# Mutating a nanobody against a bacterial PC4-domain protein

The target was a bacterial protein containing a transcriptional coactivator p15 (PC4) C-terminal domain.

Target sequence: MSDLKYEIKKSIGVIGEGTKGWKKEVNLVSWNERKPKLDIRDWDENHEKMGRGITLSRSEVEELKKLLVAFDPEEMEA

Starting nanobody sequence: EVQLVESGGGLVQPGGSLTLSCAASGFTFSYYYMAWYRQAPGKKRELVAGVDVFGSTDYMDSVKGRFTISRDNAKNSVYLQMNSLRAEDTAVYYCAAKSFISDGDDKDYWGQGTLVTVSS

The predicted pose of the binder on its target:
């Protein structure tokens, strides 16, 4: 059904759980035989389907890491 | 050059039906989440319906059961069947293509819009 090709080159981790076995994962992914990039999105249990998400270049990962280190999740509490 | 061209808008009475079409070119259509948005005067643009690369659909609550989104990857087209139209559905309707991968090198694309007016 989908024309997308993908290969998970490295599993980094799970950062959240959804319904029916879906998990929000961080992985190194090659989309459509492109150079692998860090990828954050929901996946089903067998990695056969996925949701929309975000793909990050090396420099974007470096900047996100700095930003998240500085961000206190307690700020999300009203 | 990427193009999204909407058609099928017009004037219709309450309770009537319209089919919107969006013909896409200039990108790999099957890689994109396709959606219809609408914007009424004085309101923010809102997502009406979407269909992902697997054909899974999602709808805003007020249109569930009345609107049906579909895609035809062979024709590079997305459709919105609108039934049981109400005055609140009056808006400019926009076709959008959003990268499913969301790599920073992939862009989102928007059409110019087609006006739907629901009035007696």
């Amino acid at each position: 059904m989908s024309d997308l090709k993908y290969e998970i080159k490295k599993s980094i981790g799970v950062i959240g759980e959804g319904t029916k076995g879906w998990k929000k994962e961080v992985n190194l992914v090659s989309w459509n035989e492109r150079k692998p990039k860090l990828d954050i999105r929901d996946w089903d249990e067998n990695h056969e389907k996925m949701g929309r998400g975000i793909t990050l270049s090396r420099s974007e990962v470096e900047e996100l890491k700095k930003l998240l280190v500085a961000f206190d999740p307690e700020e999300m509490e009203a | 050059e990427v193009q999204l061209v909407e058609s099928g808008g017009g004037l219709v009475q309450p309770g009537g039906s319209l089919t919107l079409s969006c013909a896409a070119s200039g990108f790999t259509f099957s890689y994109y989440y396709m959606a219809w948005y609408r914007q009424a005067p004085g309101k923010k643009r809102e997502l009406v319906a979407g269909v992902d690369v697997f054909g899974s659909t999602d709808y805003m609550d007020s249109v569930k059961g009345r609107f049906t989104i579909s895609r035809d990857n062979a024709k590079n087209s997305v459709y919105l069947q609108m039934n049981s139209l109400r005055a609140e559905d009056t808006a400019v309707y926009y076709c959008a293509a959003k990268s499913f991968i969301s790599d920073g090198d992939d862009k989102d694309y928007w059409g110019q819009g087609t006006l739907v007016t629901v009035s007696s």

The site combined nonpolar target residues (Leu4, Trp31, Met50) with basic ones (Arg34, Lys37, Arg41, Arg52), spread over strands and loops. The binder approached it with all three complementarity-determining regions (CDRs). Numbering is sequential along each chain and follows no antibody scheme. All structures and binding outcomes here were computed, with nothing measured experimentally.

## Trial 1: D105F and D106E

With D105F and D106E, predicted binding was worse than for the starting design. These CDR3 aspartates had formed salt bridges with target Lys37 and Arg34, respectively. Phenylalanine removed one charge and glutamate extended the other, but their effects could not be separated, and the variant had no reliable placement.

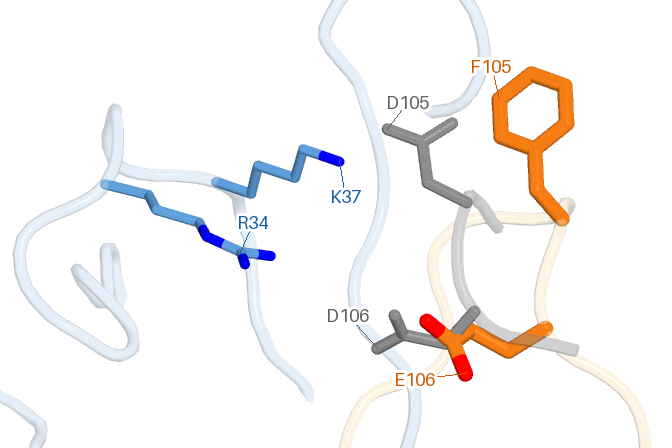
D105F and D106E near target Arg34 and Lys37, with old side chains gray, new ones orange and target residues blue. Throughout, dashed lines are the polar contacts of just the one model drawn; the text goes by what most predictions agree on, which may be fewer bonds.

## Trial 2: D105G

Predicted affinity following D105G turned out lower. Glycine could not replace the salt bridge to target Lys37 and may also have loosened CDR3, although the modelled complex was too uncertain to tell.

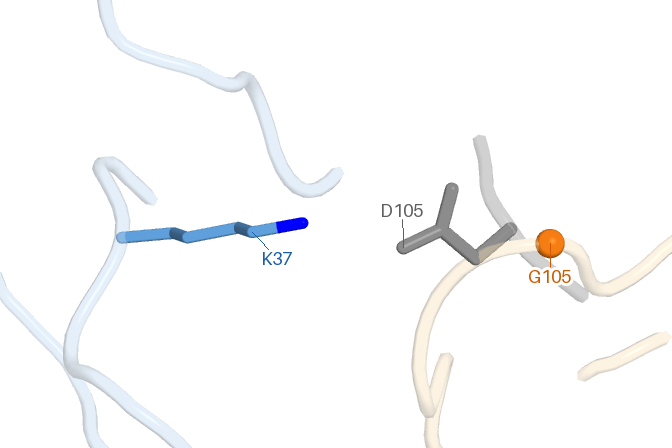
D105G laid onto the earlier design's pose, beside target Lys37.

## Trial 3: F54K and I101H

The effect of F54K and I101H on computed binding was negative. CDR2's Phe54 had rested against target Ser2, Lys49 and Met50, and CDR3's Ile101 against target Leu4 and Trp31. Polar replacements plausibly suited these surfaces poorly, but no dependable structure emerged, and neither mutation could be blamed individually.

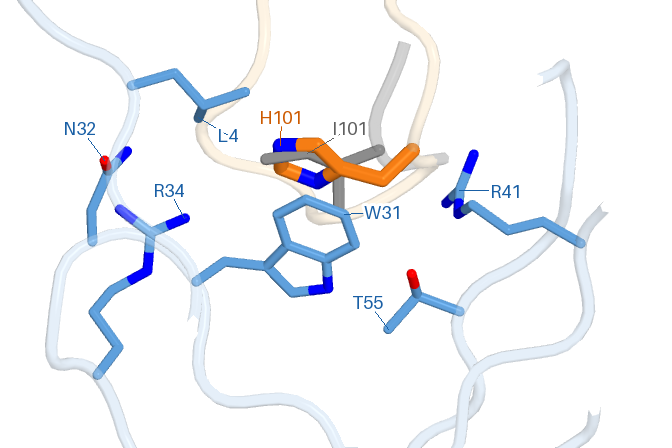
I101H among target Leu4, Trp31, Arg41 and Thr55.

## Trial 4: V53H

With V53H, the binder was expected to hold the target less avidly. Val53 in CDR2 had only grazed target Met1, Ser2 and Leu4. The larger, more polar histidine may have fitted badly there, though its position remained unresolved.

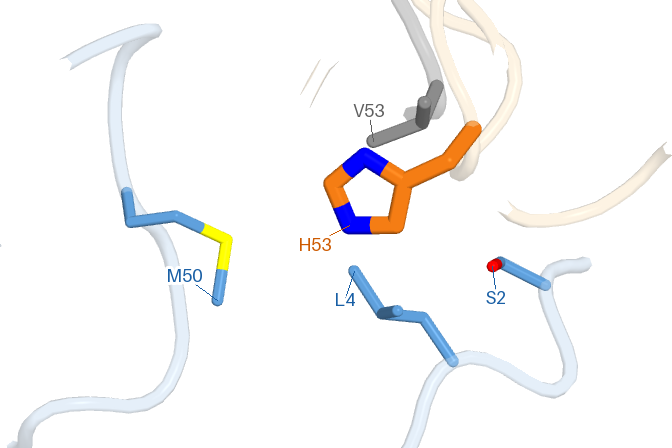
V53H near target Ser2, Leu4 and Met50.

## Trial 5: F54V

Next came F54V, and predicted affinity worsened. Valine was still hydrophobic but probably too short to cover target Ser2, Lys49 and Met50 as the ring had. Its own contacts could not be established.

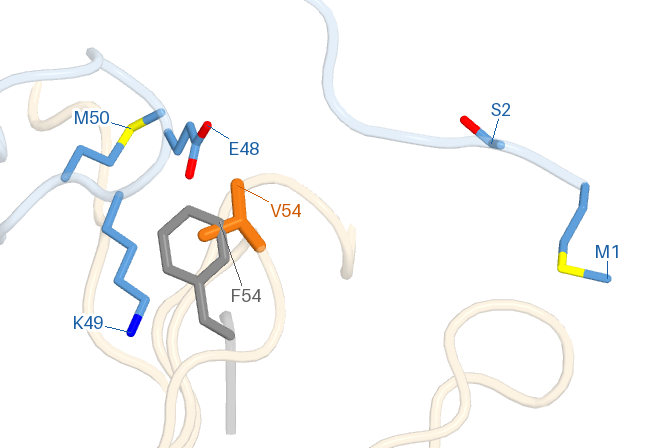
F54V near target Ser2, Lys49 and Met50.

## Trial 6: F100Y

F100Y was predicted to be about equivalent to the current lead, still the starting design, and was not kept. Either ring at this CDR3 position lay against target Leu4, Met50, Gly51 and Arg52, with a backbone hydrogen bond to Arg41. Tyrosine added a hydrogen bond to the Met50 backbone, whose benefit may have been offset by the cost of shedding water.

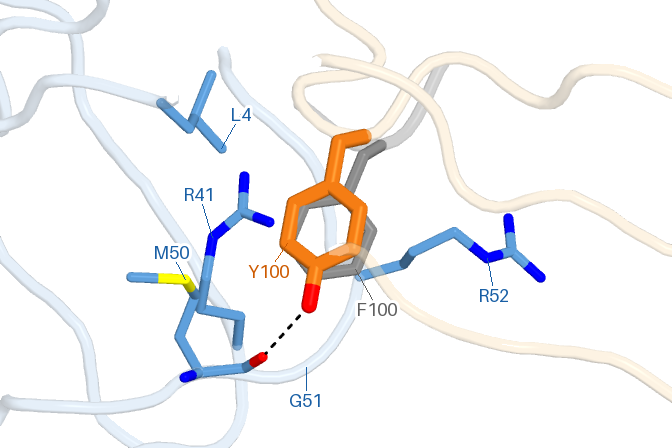
F100Y among target Leu4, Arg41, Met50, Gly51 and Arg52.

## Trial 7: I101L

Computed affinity after I101L came out lower. Besides touching target Leu4 and Trp31, the binder's Ile101 had hydrogen-bonded through its backbone to target Arg41 and Thr55. Leucine, equal in size but differently branched, gave no trustworthy pose, suggesting that shape mattered beyond hydrophobicity.

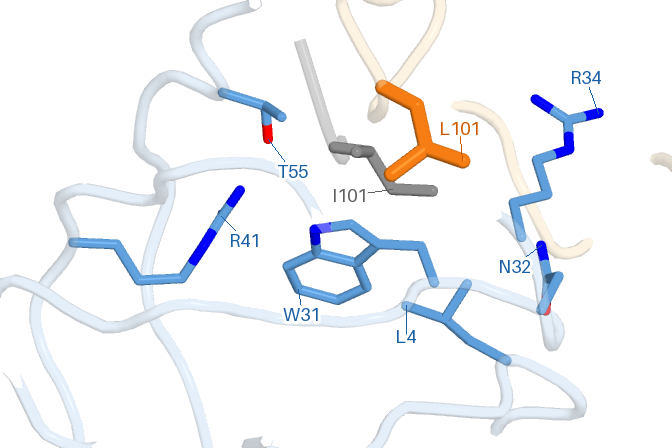
I101L beside target Leu4, Trp31, Arg41 and Thr55.

## Trial 8: D103S

D103S had a negative effect on predicted binding. Asp103 in CDR3 had paired with both Arg34 and Lys37 of the target and touched Thr55. Neutral serine could make neither salt bridge, a likely explanation, although the variant could not be placed with confidence.

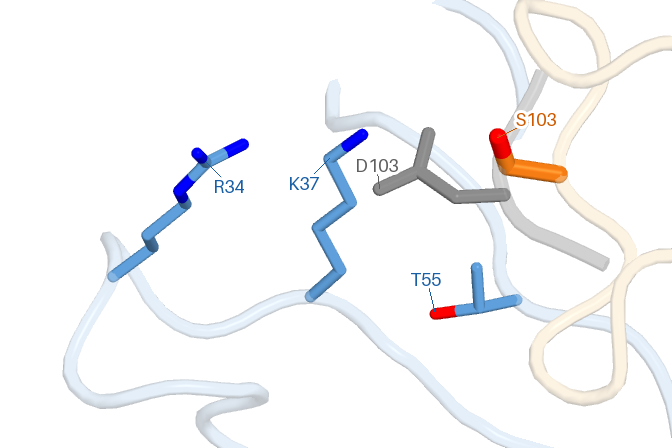
D103S near target Arg34, Lys37 and Thr55.

## Trial 9: S102G

With S102G, the binder was predicted to bind more avidly, and this variant became the current lead. This CDR3 position gave up a hydrogen bond to the backbone of target Gly53 but kept its backbone-to-backbone bond with Thr55. Binder Ile101 exchanged its own hydrogen bond to Thr55 for packing. Glycine's conformational freedom perhaps let the loop settle more comfortably against the strand.

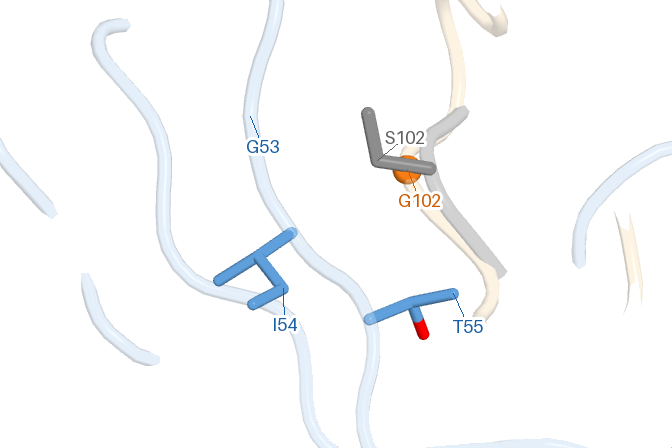
S102G alongside target Gly53, Ile54 and Thr55.

## Trial 10: D105T

D105T followed, and modelled affinity worsened, leaving the binding geometry uncertain. Like phenylalanine and glycine before it, threonine lacked the charge to pair with target Lys37, consistent with an acid being useful here.

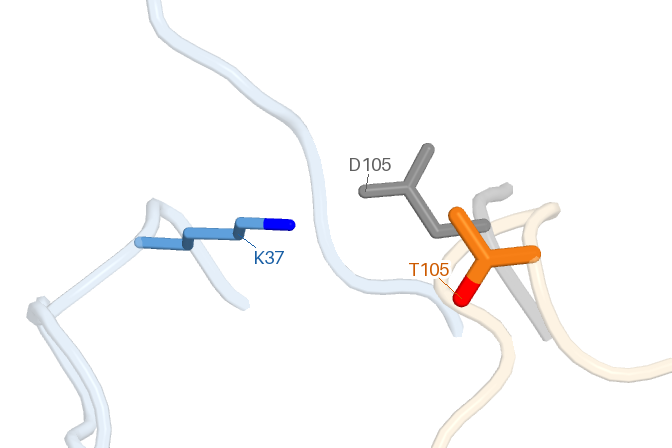
D105T beside target Lys37.

## Trial 11: Y33R and F100W

Together, Y33R and F100W roughly matched the current lead in predicted binding and were not retained. In CDR1, Tyr33 had leaned on target Arg52, whereas arginine put a like charge beside it. Tryptophan preserved the contacts of Phe100, and binder Ser99 gained a backbone hydrogen bond to Arg52. Opposing effects may have cancelled, but neither mutation was tested alone.

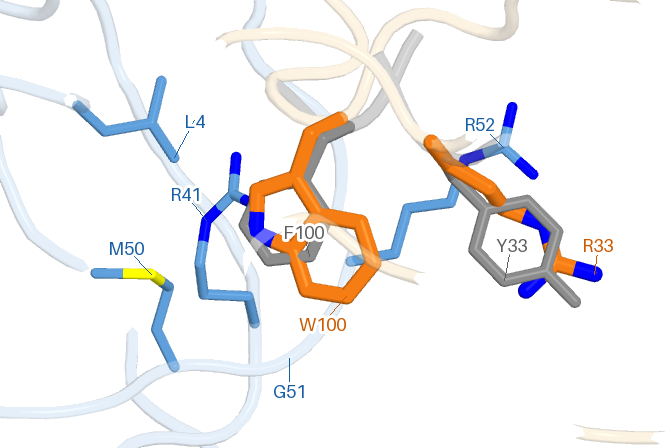
Y33R and F100W with target Leu4, Met50 and Arg52.

## Trial 12: V53S and D103Y

Predicted affinity following V53S and D103Y turned out far lower, with no credible arrangement of the complex. In the current lead, Val53 packed against target Leu4, while Asp103 paired with target Arg34 and Lys37. Removing a nonpolar contact and a charge together may have weakened both loops' grip.

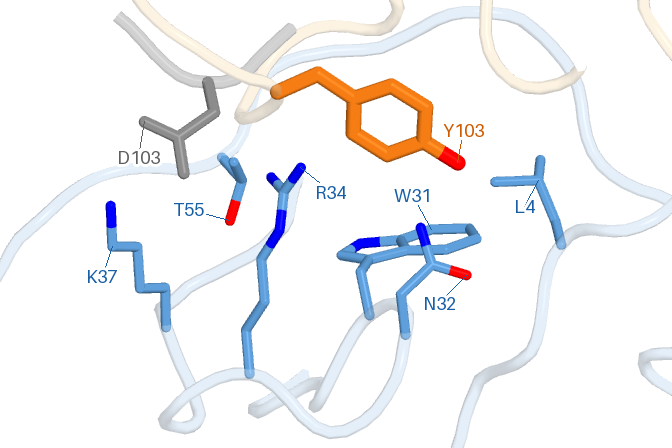
D103Y laid onto the earlier design's pose, near target Arg34, Lys37 and Thr55.

## Trial 13: V53W

The effect of V53W on modelled binding was negative. Tryptophan reached target Asp3 as well as Leu4, but binder Ser30 lost its hydrogen bond to Asp3, and binder Phe54 its packing against target Ser2. The bulky ring apparently gained contact at its neighbours' expense.

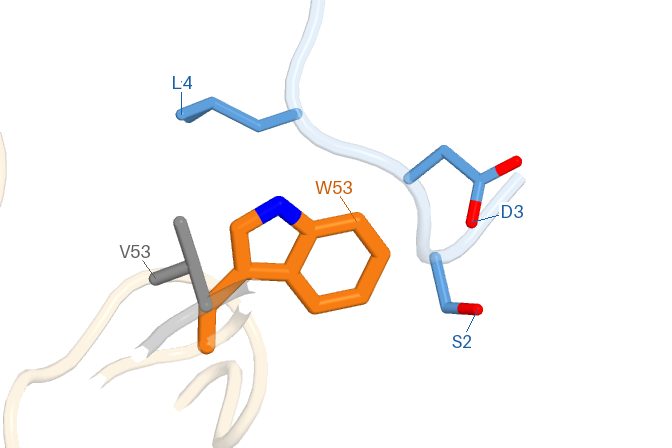
V53W beside target Ser2, Asp3 and Leu4.

## Trial 14: G104S

With G104S, the binder was expected to bind more tightly, and the mutation joined S102G in the current lead. Gly104 in CDR3 had merely brushed target Thr55. Serine formed a hydrogen bond to Glu60 on a target helix, probably helping by giving that carboxylate a donor with little added bulk.

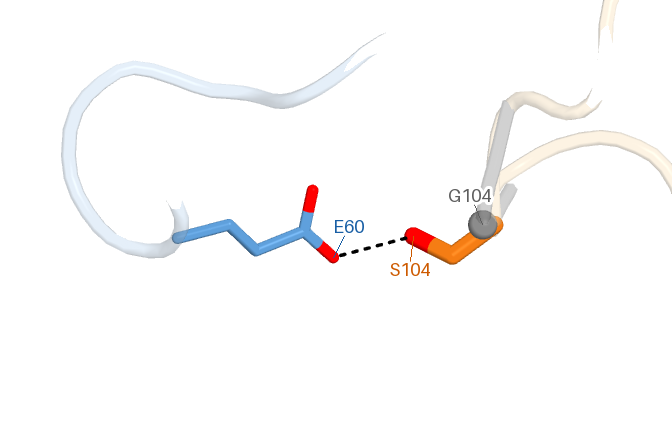
G104S beside target Glu60.

## Trial 15: S99N

S99N was tried, and predicted affinity worsened. This CDR3 position's backbone hydrogen bond to target Arg52, present in the current lead, survived. In CDR1, however, Ser30 lost its hydrogen bond to target Asp3, while Tyr31 and Tyr33 lost packing against target Asp3 and Arg52, respectively. The cost therefore seemed indirect.

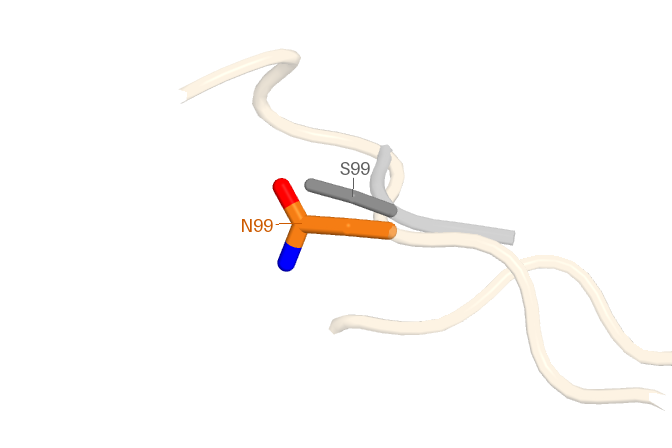
S99N, with no target residue close enough to be drawn.

## Trial 16: D106W

D106W fared worse than the current lead in computed binding. Tryptophan lay against target Arg34 in place of the salt bridge. Binder Tyr31 gained a hydrogen bond to the backbone of target Lys5, but the CDR1 contacts lost with S99N disappeared here too. The new contacts apparently did not compensate.

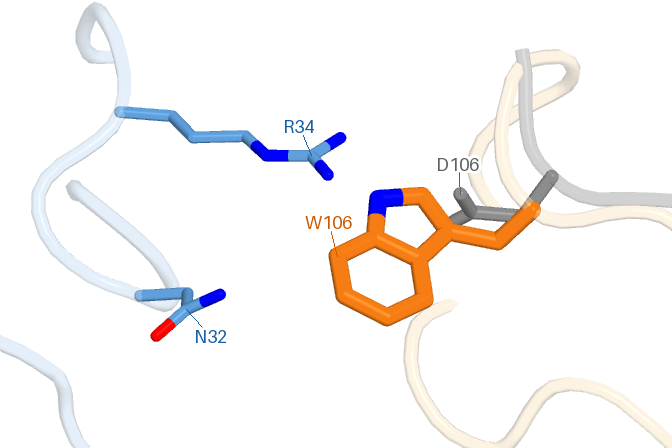
D106W near target Asn32 and Arg34.

## Trial 17: V53P and K98E

Predicted affinity following V53P and K98E turned out far higher, and both were kept. Pro53 still touched target Leu4 and added a backbone hydrogen bond to Ser2, while binder Phe54 gained packing against target Leu4 and Tyr6. In CDR3, Lys98 had scarcely reached target Arg52, whereas glutamate lay against it and formed a salt bridge.

Proline may have steadied CDR2 while the charge reversal supplied attraction, but neither could be credited alone. The gain came despite lost salt bridges from binder Asp103 and Asp106 to target Arg34, and from binder Asp105 to target Lys37.

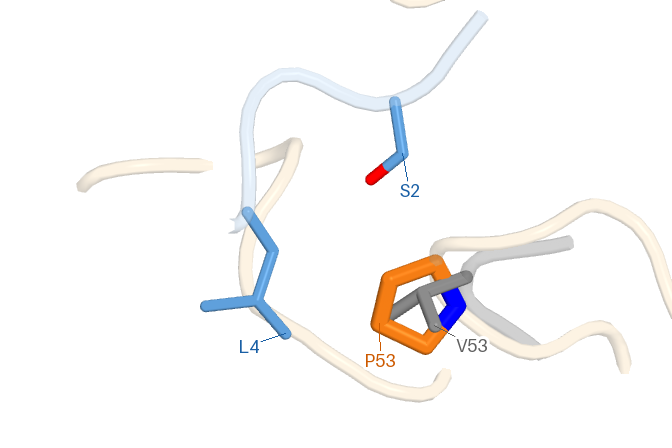
V53P beside target Ser2 and Leu4.

## The final design

The best design carried V53P, K98E, S102G and G104S. Its predicted binding was far better than the start's, and its interface was modelled with confidence.

Final sequence: EVQLVESGGGLVQPGGSLTLSCAASGFTFSYYYMAWYRQAPGKKRELVAGVDPFGSTDYMDSVKGRFTISRDNAKNSVYLQMNSLRAEDTAVYYCAAESFIGDSDDKDYWGQGTLVTVSS

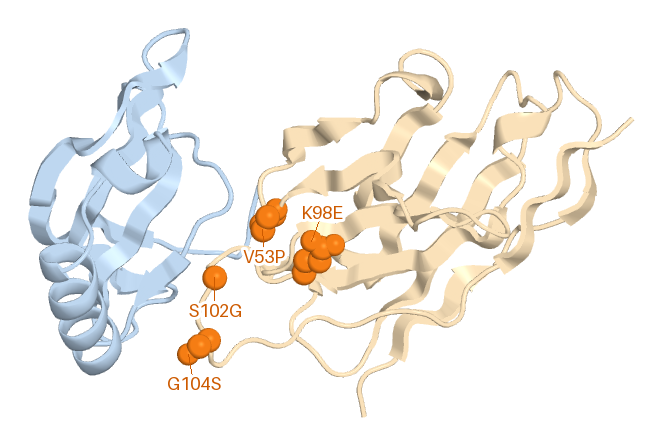
The whole final complex, with the target pale blue, the binder pale orange and side chains that differ from the start as orange spheres.

## What this target wants from a binder

The predictions favored a hydrophobic centre around target Leu4, Trp31 and Met50. On the binder, this meant phenylalanine at 54, isoleucine at 101 and an aromatic ring at 100, where tyrosine served about as well as phenylalanine. In CDR1, Ser30, Tyr31 and Tyr33 added contacts with target Asp3 and Arg52.

They also favored glycine at binder position 102 against target Thr55, aspartate at 103 facing target Lys37, and serine at 104 reaching target Glu60. Proline at 53 and glutamate at 98, the latter pairing with target Arg52, were favored as a combination.

The predictions argued against bulky rings at binder position 53, valine at 54, asparagine at 99, leucine at 101, and removing the charges at 103, 105 or 106. Because the final design lacked the salt bridges from 105 and 106, the value of those aspartates may depend on the rest of the interface.